# Mutating a helical minibinder against a bacterial WxL domain-containing protein

The target was a bacterial WxL domain-containing protein.

Target sequence: MALTSAVYGASSASDPVAVTLTVDDYISLSNPGDVALANIAGTGGSAENSATWTVATNNDAGYKLEVSASGTPAMTKGGDSFADLVDGGTPIPWSVASADSAFGFSAEGTATSSSLWGTPSTGSGKYRGFSGGTAIEVANDSNETSGEDTTIYFKAEVGASHLQASGSYAANLTVTATTL

Starting binder: MSEKLKILITILETLAEILDILRALIKKANGETKEILKEIYQIIAKIYKKVFKMVKEQKQKEKEEAA

A model of the two together, with the target as the first chain:
């Protein structure tokens, strides 16, 4: 008859288990609606107006905000147009020669470089011209946000010696927020 | 332009420069330093938003008074 013994003492056994999940990225962009510039007199002048976009994202690498136009030049009426502001690839102070007309934009906001774009709200904005469907970055952040505002300023000018065809001009633009 | 508006504009421009610096620092930072910088950024961003609104409102008020 075999003697069976059980040894009882403090003992433990463990089984590691991994529990995993994924949270998908989201990004949202507000829709502030269309922007209308004030009329420009037939003898020349300028007009500027703006709208504000709000971006929210849970992506902790952040986002970029870009703007593009549907065509070149951006501001048109049939065969007539405003030239896209000539800038050389970086924002410049607004200046339109008396013989010219131009359309361009500036930007301002929490994630907008003030060294590049200046401060349009204070009269010290720097501007770029559109490059058709080539997107131009106006904001960049490296953090998630529950809401971060960027204001884009649109400006047109007819120089005093420039004959601009009368009528209603429009630019069809796209503002795009993209996670990084 | 009023003295109030001049002060608000100066504050706004200063805050914008600080935000430019903070965004650059955050991109280069790691770990705890990055998290501290993000916290500072959020505080400055809230103040910037308020001052931006104040500048916009004050400019509109002065434009209407000049009309």
């Amino acid at each position: 008859m075999a003697l069976t013994s059980a040894v009882y003492g403090a003992s433990s056994a463990s089984d590691p288990v991994a529990v995993t999940l994924t949270v998908d990225d989201y990004i949202s962009l507000s829709n502030p609606g269309d922007v209308a510039l004030a009329n420009i007199a037939g003898t020349g002048g300028s007009a500027e107006n703006s709208a504000t976009w709000t971006v929210a994202t849970n992506n902790d690498a952040g986002y970029k905000l870009e703007v593009s136009a549907s065509g070149t030049p951006a501001m048109t009426k049939g065969g007539d147009s405003f030239a896209d502001l000539v800038d050389g690839g970086t924002p410049i102070p607004w200046s339109v020669a008396s013989a010219d007309s131009a359309f361009g934009f500036s930007a301002e906001g929490t994630a907008t470089s003030s060294s590049l774009w200046g401060t349009p709200s204070t009269g010290s904005g720097k501007y770029r011209g559109f490059s058709g469907g080539t997107a131009i970055e106006v904001a960049n952040d490296s953090n998630e946000t529950s809401g971060e505002d960027t204001t884009i300023y649109f400006k047109a000018e007819v120089g005093a010696s420039h004959l601009q065809a009368s009528g209603s001009y429009a630019a069809n633009l796209t503002v795009t927020a993209t996670t990084l | 332009m009023s003295e109030k508006l001049k002060i608000l504009i100066t504050i706004l421009e200063t805050l914008a420069e600080i935000l430019d610096i903070l965004r650059a620092l955050i991109k280069k930072a790691n770990g705890e330093t990055k998290e501290i910088l993000k916290e500072i950024y959020q505080i400055i961003a809230k103040i910037y938003k308020k001052v931006f609104k104040m500048v916009k409102e004050q400019k509109q008020k002065e434009k209407e008074e000049a009309a």

All structures and binding effects here came from computation rather than measurement.

## Helix 2 and the target's strands

The first mutant changed binder tyrosine 48 to alanine, removing a ring that lay against the target's Gly109 and Thr110. Computed binding went down sharply, and the complex could not be modelled reliably. Glycine leaves a strand's backbone exposed, and alanine was probably too small to cover it.

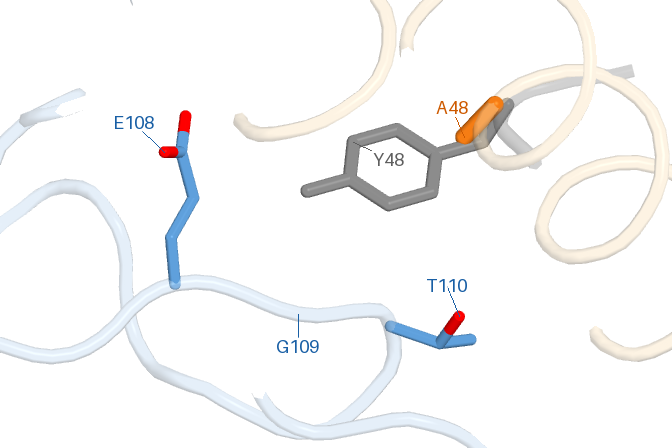
Tyrosine 48 to alanine, laid onto the parent's pose near target Glu108, Gly109 and Thr110, with the old side chain gray, the new one orange and target residues blue. Dashes in these pictures mark polar contacts in a single prediction; a bond that most other predictions lack is treated as absent in the text.

Phenylalanine 52 to tyrosine altered a ring resting on the target's Glu108 and Ser121. Computed binding stayed about level, so the starting design remained the parent, the best so far. Tyr52 kept that packing and hydrogen-bonded to target Thr151 and Tyr153, perhaps only repaying the cost of stripping water from those groups.

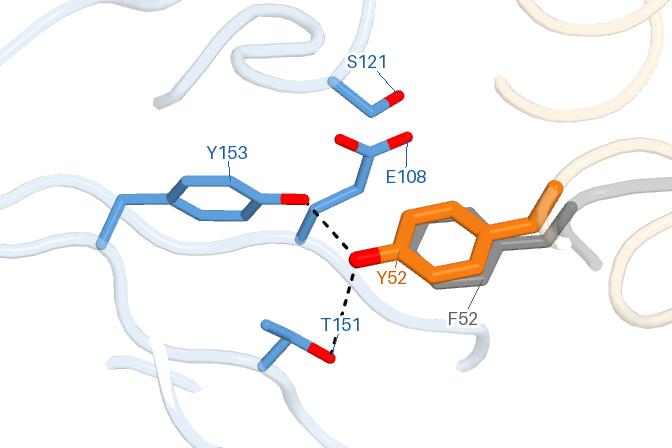
Phenylalanine 52 to tyrosine, with target Glu108, Ser121, Thr151 and Tyr153.

## Helix 1 and the target's loops

Isoleucine 9 to methionine replaced a side chain packed against the target's Thr122. This was predicted to boost binding, and the mutant became the parent. Met9 still met that threonine, and binder Glu13 now packed against it too. The longer, unbranched methionine may have let the helix settle more snugly on the loop.

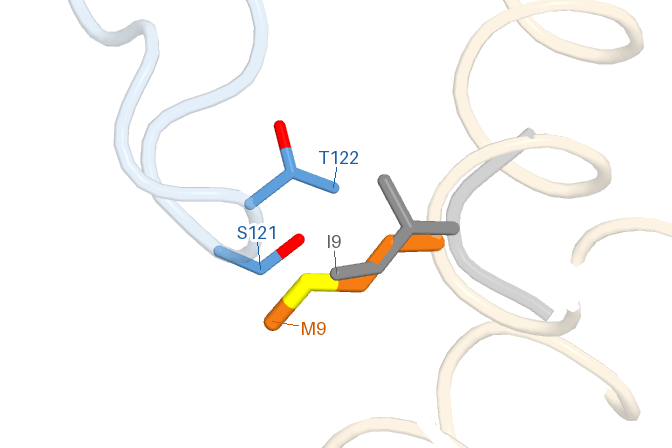
Isoleucine 9 to methionine, beside target Ser121 and Thr122.

Next, glutamate 13 to histidine was paired with arginine 23 to methionine. Glu13 had touched the target's Thr119 and Thr122, hydrogen-bonding to the latter. Arg23 had lain on target Ala111 and hydrogen-bonded to the backbone of Thr110 and Thr112. Computed binding went down steeply, with no trustworthy pose. Two polar anchors had changed together, so neither could be blamed alone.

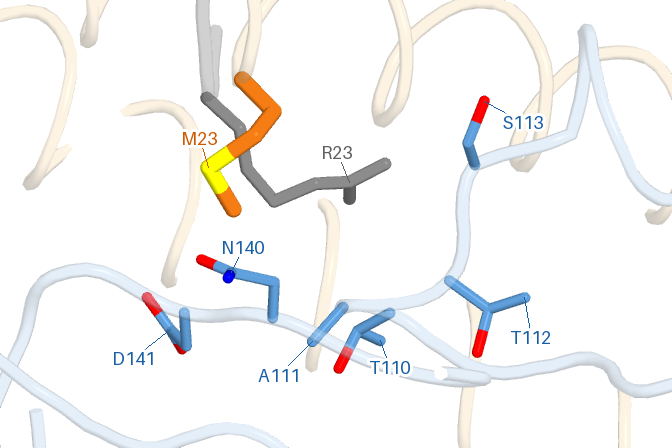
Arginine 23 to methionine in the double mutant, with target Thr110, Ala111, Thr112 and Asp141.

Arginine 23 to methionine was then made alone, at the same backbone-binding position. It was predicted to diminish binding greatly. Met23 lay against target Asp141 instead, and new contacts from binder Ala16 to target Ser114 and binder Ala45 to target Thr110 did not compensate. The likely loss was arginine's guanidinium group, which can donate hydrogen bonds to several backbone carbonyls at once.

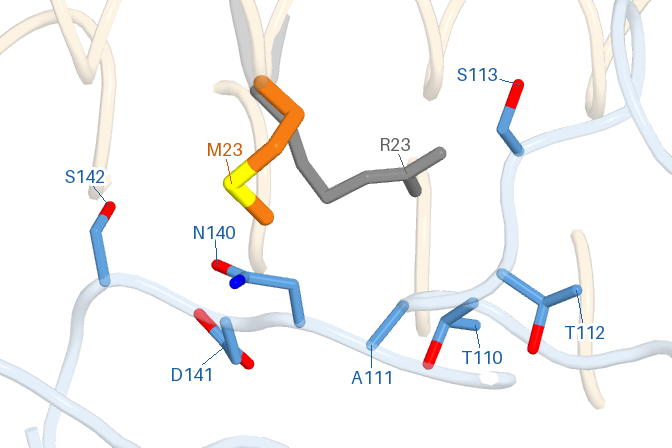
Arginine 23 to methionine alone, with target Thr110, Thr112, Asn140 and Asp141.

Lysine 27 had hydrogen-bonded to the target's Asn140 and leaned on Ser142. With lysine 27 to tyrosine, computed binding went far down and the binder's placement became uncertain. A stiff, neutral ring may have suited this polar edge less than a flexible, positive chain.

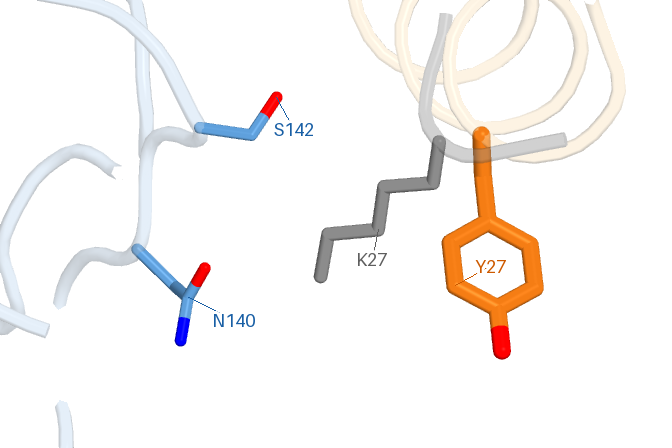
Lysine 27 to tyrosine, laid onto the parent's pose beside target Asn140 and Ser142.

Leucine 19 to glutamine and arginine 23 to glutamine changed a leucine packed on the target's Thr110 and the arginine holding the adjacent backbone. Together they were predicted to diminish binding. Gln19 kept the packing and added a hydrogen bond to Thr110, while Gln23 bonded to the backbone of target Asn140. Losing arginine's grip was the likelier cause, given the methionine result.

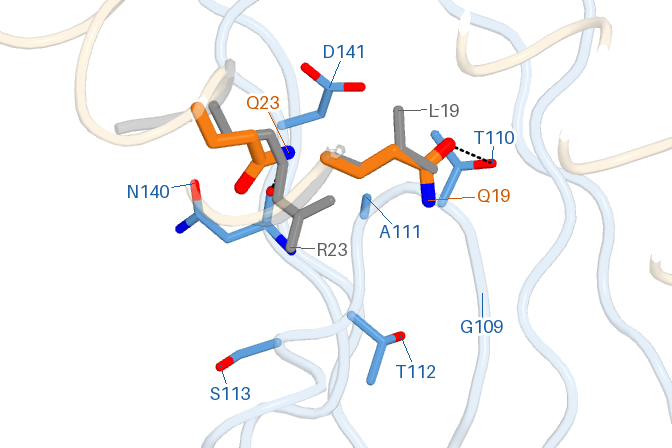
Leucine 19 and arginine 23, each to glutamine, with target Thr110, Thr112 and Asn140.

Leucine 12 to asparagine involved a residue that only grazed the target's Glu108, Ser121 and Thr122. Computed binding went down. Asn12 grazed the same residues, so the contacts offered no explanation, though asparagine's weaker helix preference could have mattered.

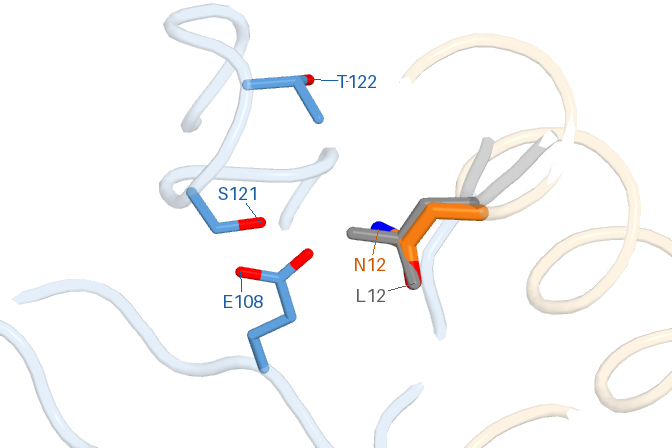
Leucine 12 to asparagine, near target Glu108, Ser121 and Thr122.

Two charges were reversed with glutamate 13 to arginine and lysine 27 to glutamate, at the contacts with target Thr119 and Thr122 and with Asn140 and Ser142, respectively. The pair was predicted to diminish binding severely. The binder shifted, Arg13 bonded to the backbone of target Leu29, and Glu27 found no lasting partner. Either reversal could have unsettled the original pose.

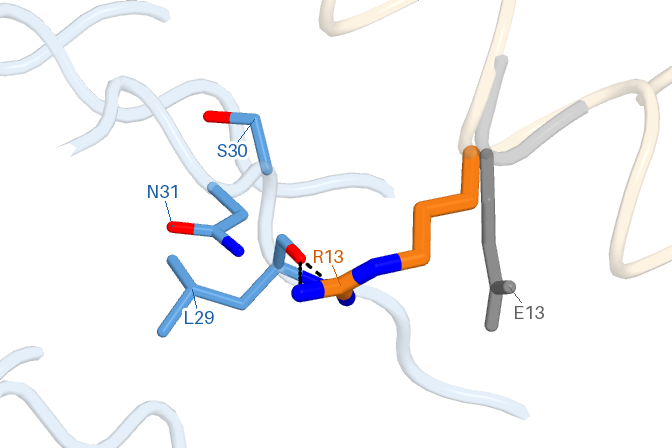
Glutamate 13 to arginine, with the old binder laid onto the new pose near target Leu29, Ser30 and Asn31.

## Both helices, from Thr110 to Thr122 of the target

Glutamate 13 to serine came with alanine 45 to glutamine. The glutamate had held the target's Thr119 and Thr122, whereas the alanine only brushed Thr110. Down went computed binding, by a wide margin. Ser13 scarcely reached its threonines, while Gln45 packed on target Thr110 and hydrogen-bonded to it and Glu148. Serine may have been too short, or glutamine may have crowded its site.

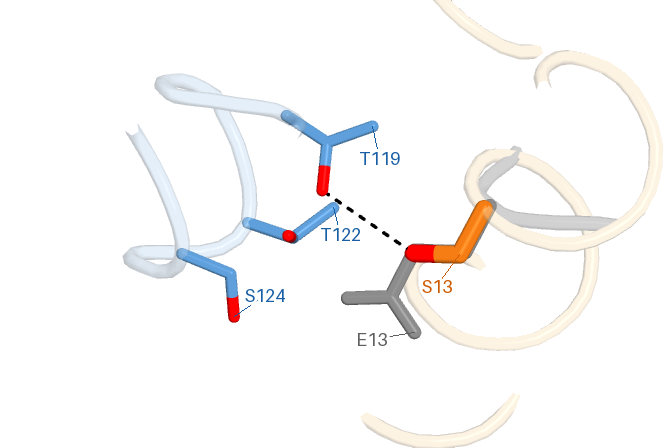
Glutamate 13 to serine, with target Thr119, Thr122 and Ser124.

Methionine 9 to isoleucine restored the original residue facing target Thr122, while phenylalanine 52 to arginine replaced the ring on target Glu108. Computed binding went down heavily, leaving no dependable pose. The reversion gave up an earlier gain, but the size of the drop suggested that arginine was also a poor substitute for the ring, despite the nearby negative charge.

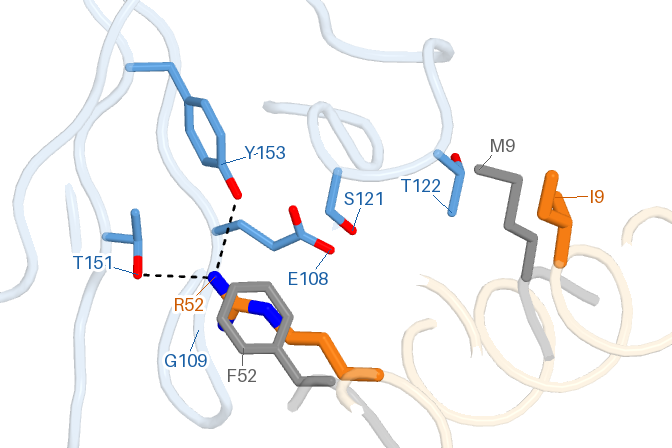
Methionine 9 to isoleucine and phenylalanine 52 to arginine, with target Glu108, Ser121 and Thr122.

Glutamate 13 to asparagine and tyrosine 48 to lysine altered the contacts with target Thr119 and Thr122 and with Gly109 and Thr110, respectively. The combination was predicted to diminish binding strongly. Asn13 packed on and hydrogen-bonded to Thr119 but lost Thr122, and Lys48 traded the ring's packing for a hydrogen bond to the Gly109 backbone. Those bonds apparently could not replace the lost contacts.

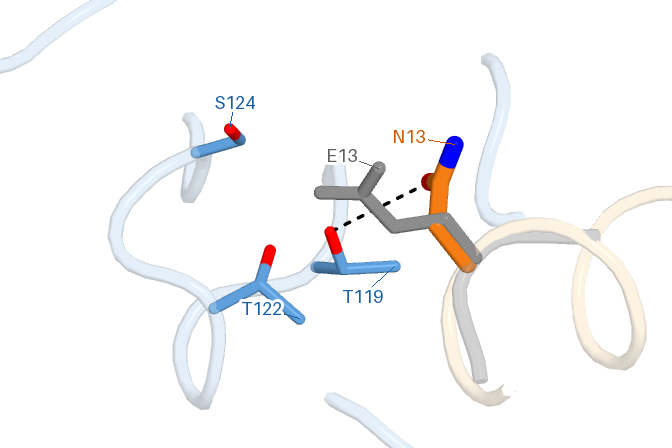
Glutamate 13 to asparagine, with target Thr119, Thr122 and Ser124.

Alanine 16 to proline changed a residue in faint contact with the target's Ser114 and Thr119. Computed binding went down a long way. Pro16 remained just as peripheral, and binder Leu12 even gained packing on target Thr122. Proline lacks a backbone amide hydrogen, so it probably strained helix 1.

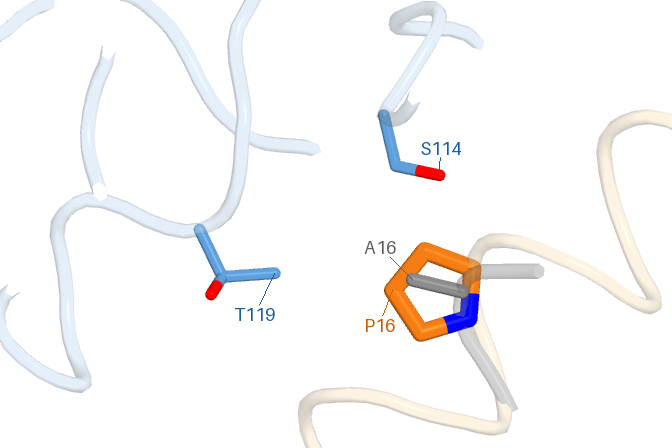
Alanine 16 to proline, near target Ser114 and Thr119.

Arginine 23 to isoleucine returned to the side chain that bonded to the backbone of target Thr110 and Thr112. The mutation was predicted to diminish binding substantially. Ile23 hardly reached Thr110, although binder Ala45 now packed there. Isoleucine presumably lacked both the length and the hydrogen-bond donors for this loop.

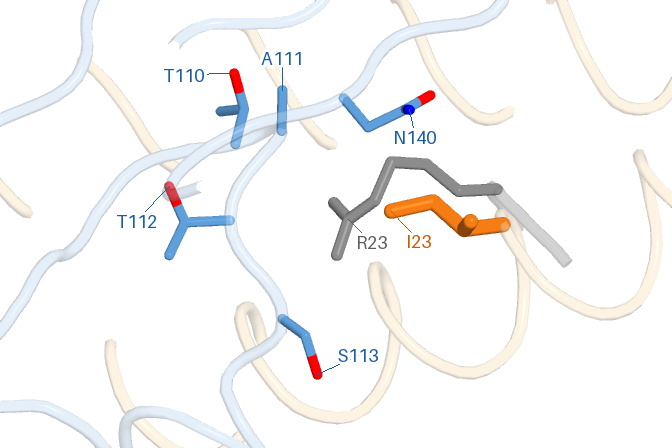
Arginine 23 to isoleucine, with target Thr110, Ala111 and Thr112.

Tyrosine 48 to aspartate replaced the ring over target Gly109 and Thr110, and lysine 59 to arginine replaced a hydrogen-bond donor to the backbone of target Ser121. Computed binding went down. Arg59 preserved that bond, while Asp48 only skimmed Thr110, making the missing ring the more plausible cause.

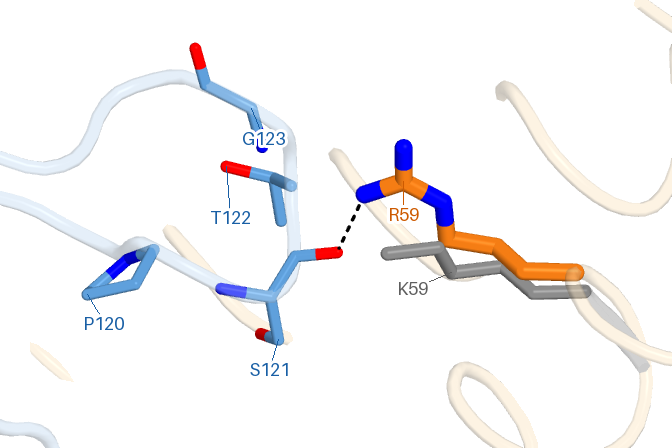
Lysine 59 to arginine, with target Pro120, Ser121 and Thr122.

Glutamate 17 to serine was combined with leucine 19 to asparagine. The glutamate had lightly touched the target's Ser114, and the leucine had packed on Thr110. Computed binding went up, and this mutant became the parent. Ser17 and Asn19 made only glancing contact with those residues. Hydrogen bonds from binder Lys38 to target Asn143 and binder Tyr41 to target Glu148 also disappeared, so these contacts did not explain the gain. Removing a negative charge facing an acidic target may have helped, but neither mutation was tested alone.

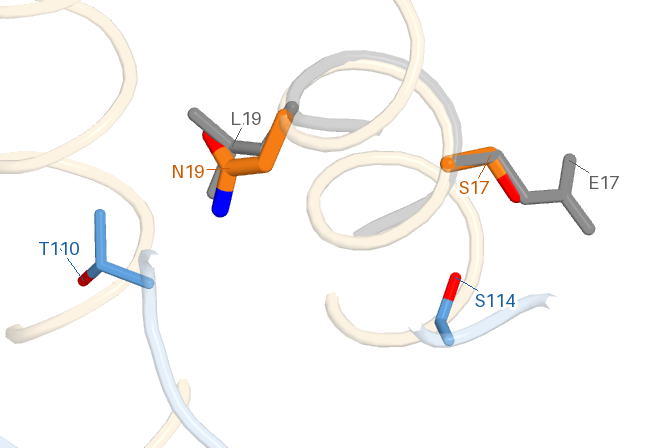
Glutamate 17 to serine and leucine 19 to asparagine, with target Thr110 and Ser114.

## The whole interface

The best design carried isoleucine 9 to methionine, glutamate 17 to serine and leucine 19 to asparagine. Its computed binding was far above the starting design's, and its interface was modelled with confidence.

Final binder: MSEKLKILMTILETLASINDILRALIKKANGETKEILKEIYQIIAKIYKKVFKMVKEQKQKEKEEAA

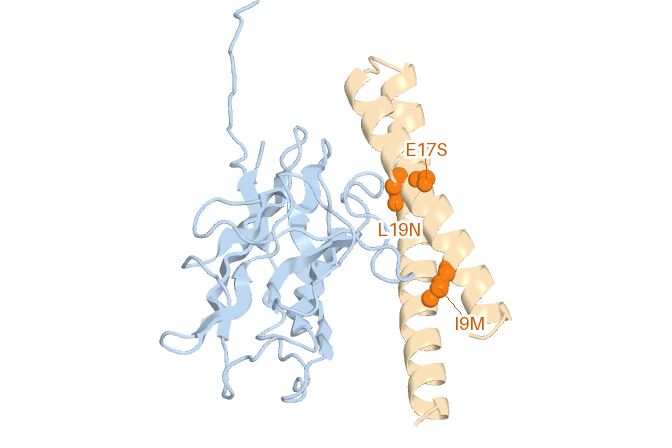
The final complex, with the target pale blue, the binder pale orange and side chains that differ from the start as orange spheres.

On helix 1, the predictions favored arginine at 23 for the backbone of target Thr110 and Thr112, methionine at 9 against target Thr122, and lysine at 27 beside target Ser142. Glu13 also looked worth keeping for target Thr119 and Thr122, though it was only ever changed in double mutants. On helix 2, they favored tyrosine at 48 over target Gly109 and Thr110, and phenylalanine or tyrosine at 52 on target Glu108.

Binder Asp20 held the target's Ser113 to Ser115 loop, binder Tyr41 met target Thr110 and Asp141, and binder Lys49 formed a salt bridge with target Asp149, but none of these was mutated.

The predictions argued against hydrophobic replacements for Arg23, giving up the aromatic rings, proline within helix 1 and asparagine at 12. They also gave little reason to chase extra hydrogen bonds at the expense of existing packing and backbone contacts.